Questions and Answers on a Nanobody Against Flagellar Protein FlbD

Among the target residues at this site, only one is acidic: an aspartate in a loop, with a proline beside it and two phenylalanines close by. What does a binder need to offer such a residue and its surroundings? The target is the flagellar protein FlbD from Bacillales, perhaps one domain of it, and the binder is a nanobody. Everything below, structures and outcomes alike, is computed by a structure prediction model, not measured, and may not reflect real binding.

Target sequence: MIQLTNFKGSTFTINAMYIEKIESLPDTTITLVNGRKYFVQESETDVIQLSTAFYQAIGFKSWHMQAGEEDGR

Starting nanobody sequence: QVQLQESGGGLVQPGGSLRLSCSASGSSFPIQIMGWYRQALGKQRELVANIALSGKTYYIDSVKGRFTISRDNAKNMVYLQMNSLKPEDTAVYFCNAQLNDESRGGEISSYWGQGTQVTVSS

Residues are numbered sequentially along each chain. The aspartate is the target's Asp27, in the loop that also holds Leu25 and Pro26. Nearby lie the target's Phe7, Lys8 and Phe39, and further along the strands Arg36, Lys37 and Tyr38. In the starting model, binder Gln32 in CDR1 hydrogen-bonds to Asp27, CDR2 covers Leu25 and Pro26, and CDR3 runs beside the strand from Arg36 to Phe39. Each step below tests one or more substitutions on the working design, the best found so far.

1. Q: Binder Asn100, in CDR3, only grazes the target's Phe7 and Phe39. What happens with N100D, which puts a negative charge there at almost the same size? A: It comes out ahead in the prediction and becomes the working design. Asp100 still makes only light contact, now with Asn6 as well as the two phenylalanines. That is too little to explain the gain.

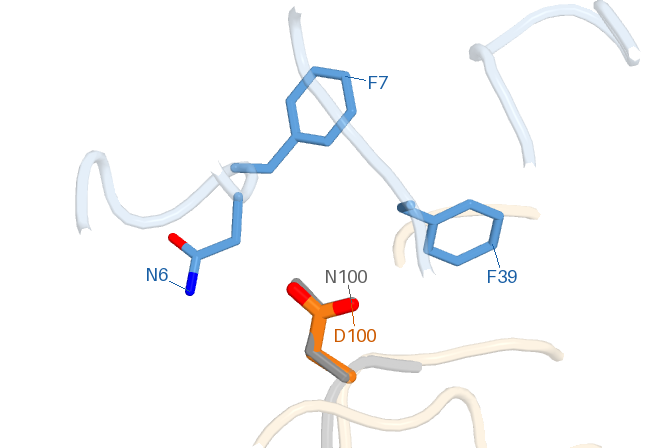
Close-up of N100D, old side chain in gray and new one in orange, with the target's Asn6, Phe7 and Phe39 in blue. The close-ups each come from a single predicted structure, whose polar contacts are dashed; the description keeps to bonds found in a majority of the models.

2. Q: Binder Tyr58, in CDR2, lies against the target's Leu25 and Pro26, while Gly106, in CDR3, lightly touches Tyr38. How does the pair Y58E and G106S fare? A: It comes out far behind in the prediction, and the working design stands. The model no longer places the binder reliably, so there are no new contacts to read. A likely factor is that glutamate swaps an aromatic ring for a charge beside two greasy residues, though the two substitutions are not separated.

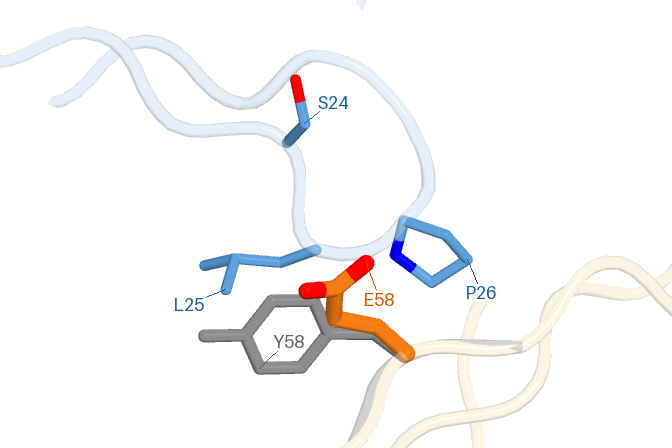
Close-up of Y58E with the target's Ser24, Leu25 and Pro26.

3. Q: Four substitutions arrive together: I33Y in CDR1, and D100W, E102Y and G106S in CDR3. Ile33 rests on the target's Asp27 and Phe39, Asp100 skims Asn6, Phe7 and Phe39, Glu102 forms a salt bridge with Lys8, and Gly106 brushes Tyr38. What does the prediction say? A: This step, too, comes out far behind in the prediction, with no trustworthy placement, and nothing is carried forward. Replacing Glu102 removes the negative partner of Lys8, which may contribute, but the blame cannot be divided among the four.

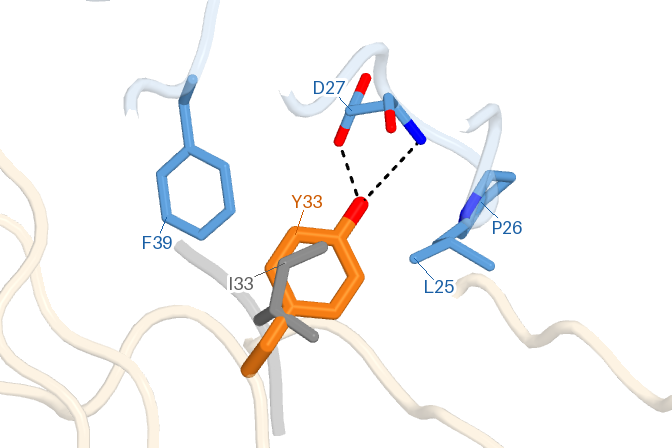
Close-up of I33Y with the target's Leu25, Pro26, Asp27 and Phe39.

4. Q: Binder Gln32 covers the target's Phe7 and Phe39 and hydrogen-bonds to Asp27. Thr57, in CDR2, glances off Pro26, and Glu107, in CDR3, lies on Arg36 and Tyr38 with a salt bridge to Arg36. What if they become Q32L, T57M and E107V? A: The trio comes out behind in the prediction, so the working design is unchanged. Leu32 keeps only Phe39, Met57 still just reaches Pro26, and Val107 stays against Arg36 and Tyr38 without the salt bridge. The probable cost is that two greasy side chains leave Asp27 and Arg36 without their polar partners.

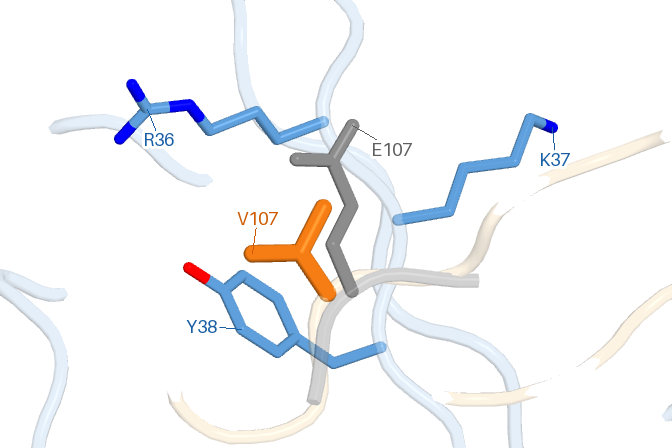
Close-up of E107V with the target's Arg36, Lys37 and Tyr38.

5. Q: Does the methyl group of binder Thr57 matter, given its slight contact with the target's Pro26? T57S tests this alone. A: The two designs come out level in the prediction, and the working design keeps its threonine. Ser57 touches Pro26 just as lightly. Serine is close to threonine in size and polarity, which probably explains the small effect.

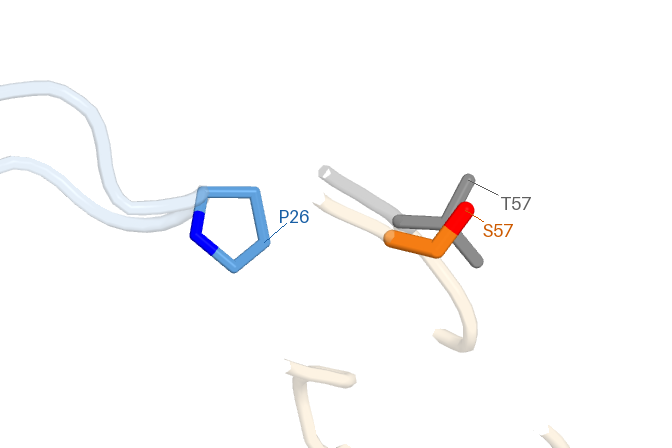
Close-up of T57S with the target's Pro26.

6. Q: The side chain of binder Asn50, in CDR2, hydrogen-bonds to the backbone of the target's Leu25. Can a much longer, positively charged side chain stand in, as N50R? A: It does so without gain or loss: the substitution comes out level in the prediction and is not carried forward. Arg50 keeps the hydrogen bond and also lies against Leu25. Preserving that bond is the likely reason so little changes.

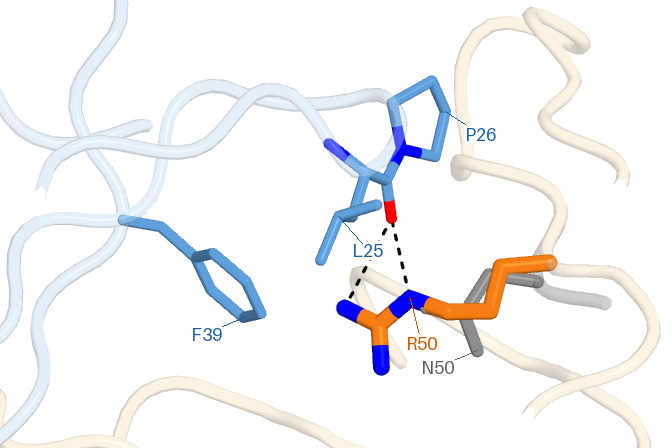
Close-up of N50R with the target's Leu25, Pro26 and Phe39.

7. Q: Four small contacts are enlarged at once by A52R, T57R, L99Y and G106Y. Ala52 and Thr57, in CDR2, meet the target's Pro26 lightly, Ala52 also reaching Asp27; in CDR3, Leu99 grazes Phe39 and Gly106 grazes Tyr38. Is bigger better? A: Not in this combination, which comes out far behind in the prediction and leaves the working design in place. The binder has no dependable position in the model. Too much added bulk is a plausible cause, but no single substitution can be singled out.

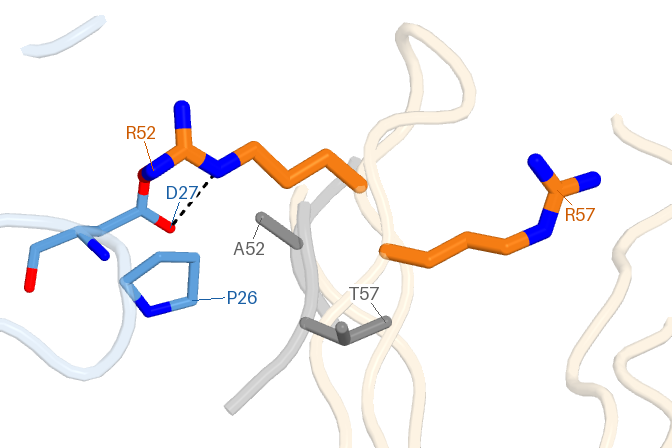
Close-up of A52R and T57R with the target's Pro26 and Asp27.

8. Q: What of smaller changes at two of those positions, A52G and G106D? Ala52 still has its faint contact with the target's Pro26 and Asp27, and Gly106 with Tyr38. A: The pair comes out far behind in the prediction, and the working design remains. Again the model gives no reliable placement. The old contacts are too slight to account for so large a drop, and the two substitutions cannot be told apart.

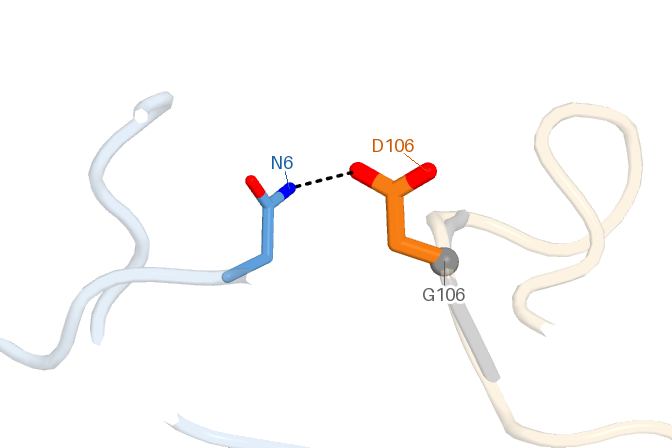
Close-up of G106D with the target's Asn6.

9. Q: Binder Gln32 holds its hydrogen bond to the target's Asp27 and its cover over Phe7 and Phe39, while Asp100 lightly meets Asn6, Phe7 and Phe39. Would aromatic rings at both positions, Q32H and D100Y, suit the phenylalanines? A: Together they come out far behind in the prediction, so neither is kept. No confident arrangement emerges. Tyrosine is much larger than aspartate and may crowd this area, though histidine could equally be at fault.

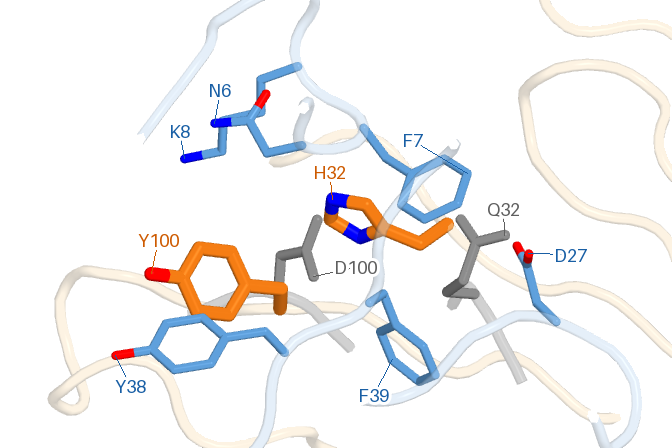
Close-up of Q32H and D100Y with the target's Asn6, Phe7, Lys8, Asp27, Tyr38 and Phe39.

10. Q: Binder Ile108, in CDR3, pairs backbone to backbone with the target's Lys37 and spreads its side chain over Lys37, Tyr38 and Phe39. What does I108R do on its own? A: It comes out behind in the prediction, and isoleucine stays. Arg108 retains the backbone hydrogen bond and the contact with Lys37 and Phe39, but loses Tyr38. The likely penalty is a positive charge set close to the positive Lys37.

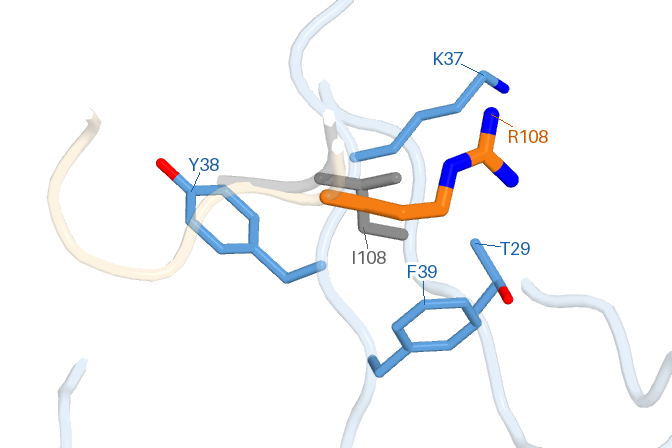
Close-up of I108R with the target's Thr29, Lys37, Tyr38 and Phe39.

11. Q: Q32R, I33V and D100S come together. Gln32 touches the target's Phe7 and Phe39 and hydrogen-bonds to Asp27, Ile33 sits on Asp27 and Phe39, and Asp100 barely meets Asn6, Phe7 and Phe39. How do the three fare? A: They come out ahead in the prediction, and all three enter the working design. Arg32 lies on Phe7 and Phe39, Val33 on Phe39 alone, and Ser100 just reaches Phe39. These contacts are, if anything, fewer, so they do not explain the gain; a positive charge near Asp27 may help.

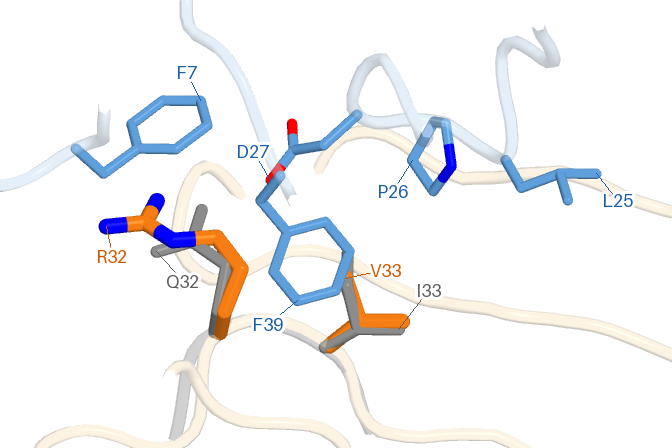
Close-up of Q32R and I33V with the target's Phe7, Leu25, Pro26, Asp27 and Phe39.

12. Q: Next come F29Y in CDR1, A52S in CDR2, and G105R and G106N in CDR3. Phe29 has no steady contact with the target, Ala52 rests on Pro26, and both glycines only skim Tyr38. Does the set help? A: It does, coming out ahead in the prediction, and all four substitutions are carried forward. Tyr29 remains clear of the target, Ser52 stays on Pro26, Arg105 still skims Tyr38, and Asn106 now lightly reaches Asn6 and Lys37 too. Arg32 also settles against Asp27. More polar reach may contribute, but the credit is shared.

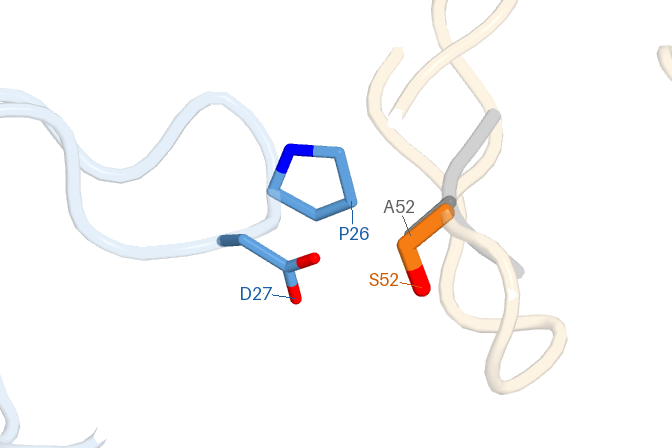
Close-up of A52S with the target's Pro26 and Asp27.

13. Q: N50H, R105Q and I108T are tried together. Asn50 hydrogen-bonds to the backbone of the target's Leu25, Arg105 grazes Tyr38, and Ile108 covers Lys37, Tyr38 and Phe39 beside its backbone pairing with Lys37. What follows? A: The trio comes out far behind in the prediction, and the working design is kept. The binder's position becomes uncertain. Threonine is smaller and more polar than isoleucine, so weaker greasy contact is one possible cause among the three.

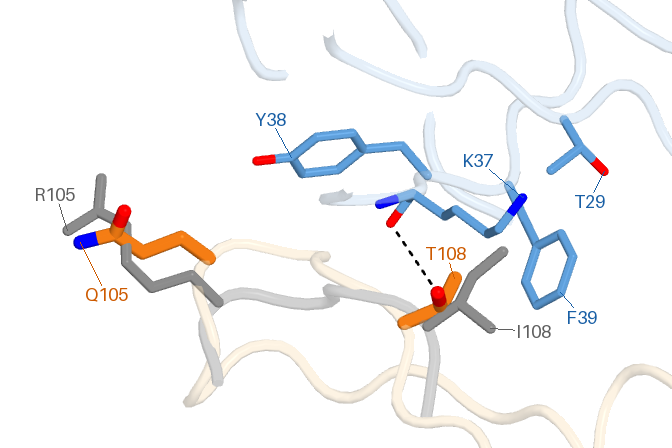
Close-up of I108T and R105Q with the target's Thr29, Lys37, Tyr38 and Phe39.

14. Q: What if four positions return to their starting residues, by R32Q, S100N, R105G and N106G? Arg32 holds a salt bridge with the target's Asp27 and lies on Phe7 and Phe39, Ser100 touches Phe39 slightly, Arg105 brushes Tyr38, and Asn106 lightly meets Asn6, Lys37 and Tyr38. A: The reversal comes out far behind in the prediction and is dropped. Gln32 still covers both phenylalanines and hydrogen-bonds to Asp27, and Asn100 adds a slight touch on Phe7, but Gly105 and Gly106 reach only Tyr38. Losing the charge pair with Asp27 probably hurts, though the contacts hardly account for so large a drop.

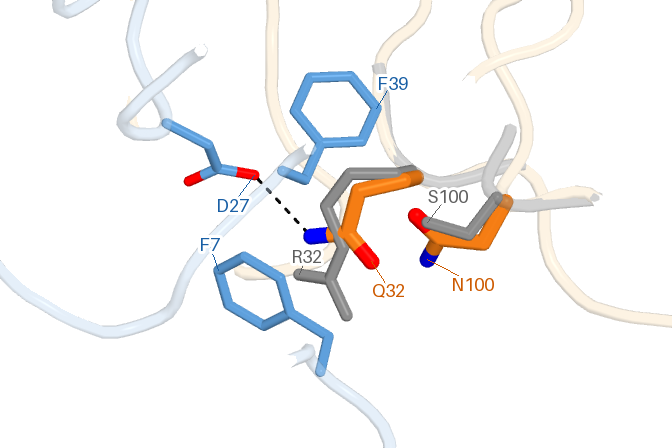
Close-up of R32Q and S100N with the target's Phe7, Asp27 and Phe39.

15. Q: Can residues that do not steadily touch the target matter? S28I, in CDR1, and I51W, in CDR2, both sit at such positions. A: The pair comes out ahead in the prediction and joins the working design. Neither new side chain touches the target. Elsewhere, Leu47 now lies on Leu25, Ser54 hydrogen-bonds to Asp27, and Asp101 replaces Glu102 as the salt-bridge partner of Lys8. Any effect must be indirect, and the contacts do not show how it arises.

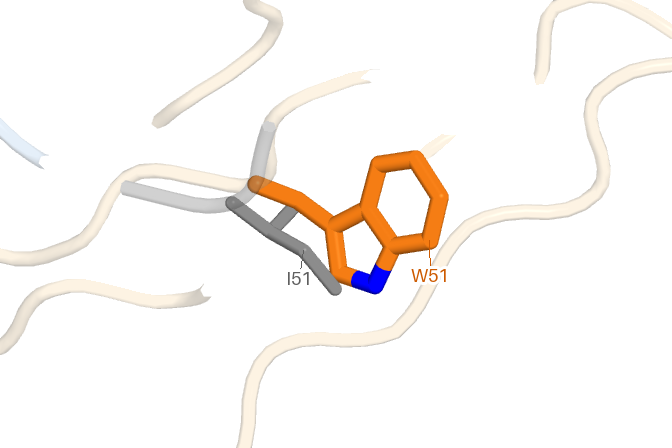
Close-up of I51W, with no target residue close enough to be drawn.

16. Q: Binder Gln98, in CDR3, lies against the target's Phe39. Would an aromatic partner, Q98Y, do better? A: This single substitution comes out far behind in the prediction, and glutamine stays. Tyr98 still rests on Phe39, but Asp101 loses Lys8 to Glu102, which in turn gives up its hydrogen bonds to Asn6 and Ser10. The larger ring may disturb its CDR3 neighbours.

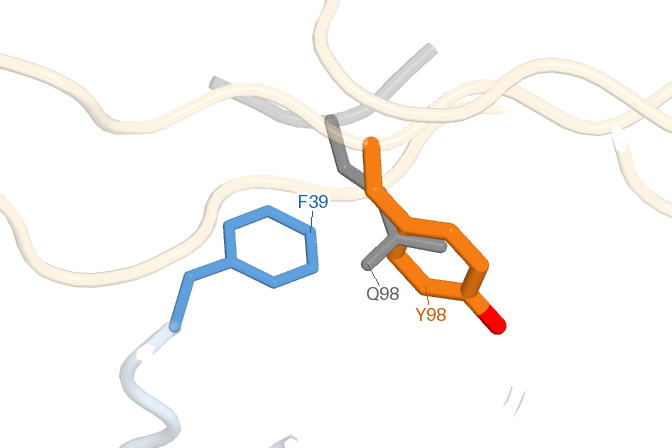
Close-up of Q98Y with the target's Phe39.

The best design overall is therefore the one reached at step 15, which comes out far ahead of the starting nanobody in the prediction.

Final nanobody sequence: QVQLQESGGGLVQPGGSLRLSCSASGSIYPIRVMGWYRQALGKQRELVANWSLSGKTYYIDSVKGRFTISRDNAKNMVYLQMNSLKPEDTAVYFCNAQLSDESRRNEISSYWGQGTQVTVSS

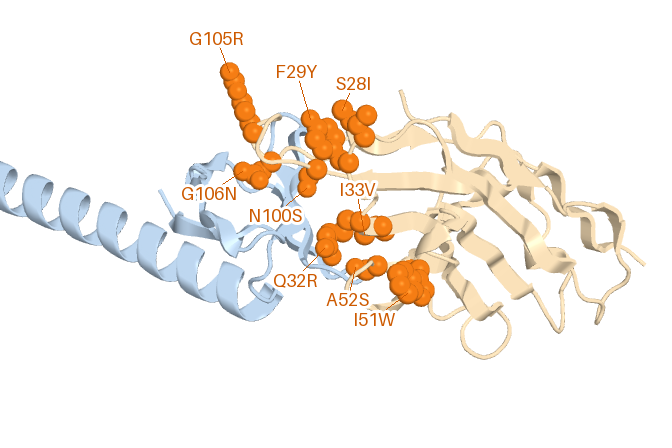
The whole final complex, target in pale blue and binder in pale orange, with the side chains that differ from the start as orange spheres.

What does this target want from a binder? The predictions favor a positive side chain at binder position 32, where arginine pairs with Asp27 and covers Phe7 and Phe39; leucine, histidine and a return to glutamine all appear in losing sets. Beside it, position 33 seems to suit a compact greasy residue such as valine.

In CDR2, position 50 needs a side chain that can hydrogen-bond to the backbone of Leu25, and asparagine and arginine serve equally well. Position 52 appears to prefer a small residue, serine being the best seen, and Tyr58 is worth keeping over Leu25 and Pro26.

In CDR3, Ile108 should stay greasy, since arginine alone costs ground beside Lys37. Gln98 should not become tyrosine. Glu107 is best kept opposite Arg36, and acidic residues at 101 and 102 suit Lys8 and its polar neighbours. Position 100 does well with small residues, while tryptophan and tyrosine occur only in failing sets. Asparagine at 106 is the only replacement for glycine there that belongs to a winning set.

Most of these lessons come from substitutions made together, so they remain tentative. The firmest, tested singly, concern positions 50, 57, 98 and 108, along with the early gain from aspartate at 100. The things to avoid are a positive charge near Lys37, greasy replacements opposite Asp27 and Arg36, and added bulk where the fit is already close.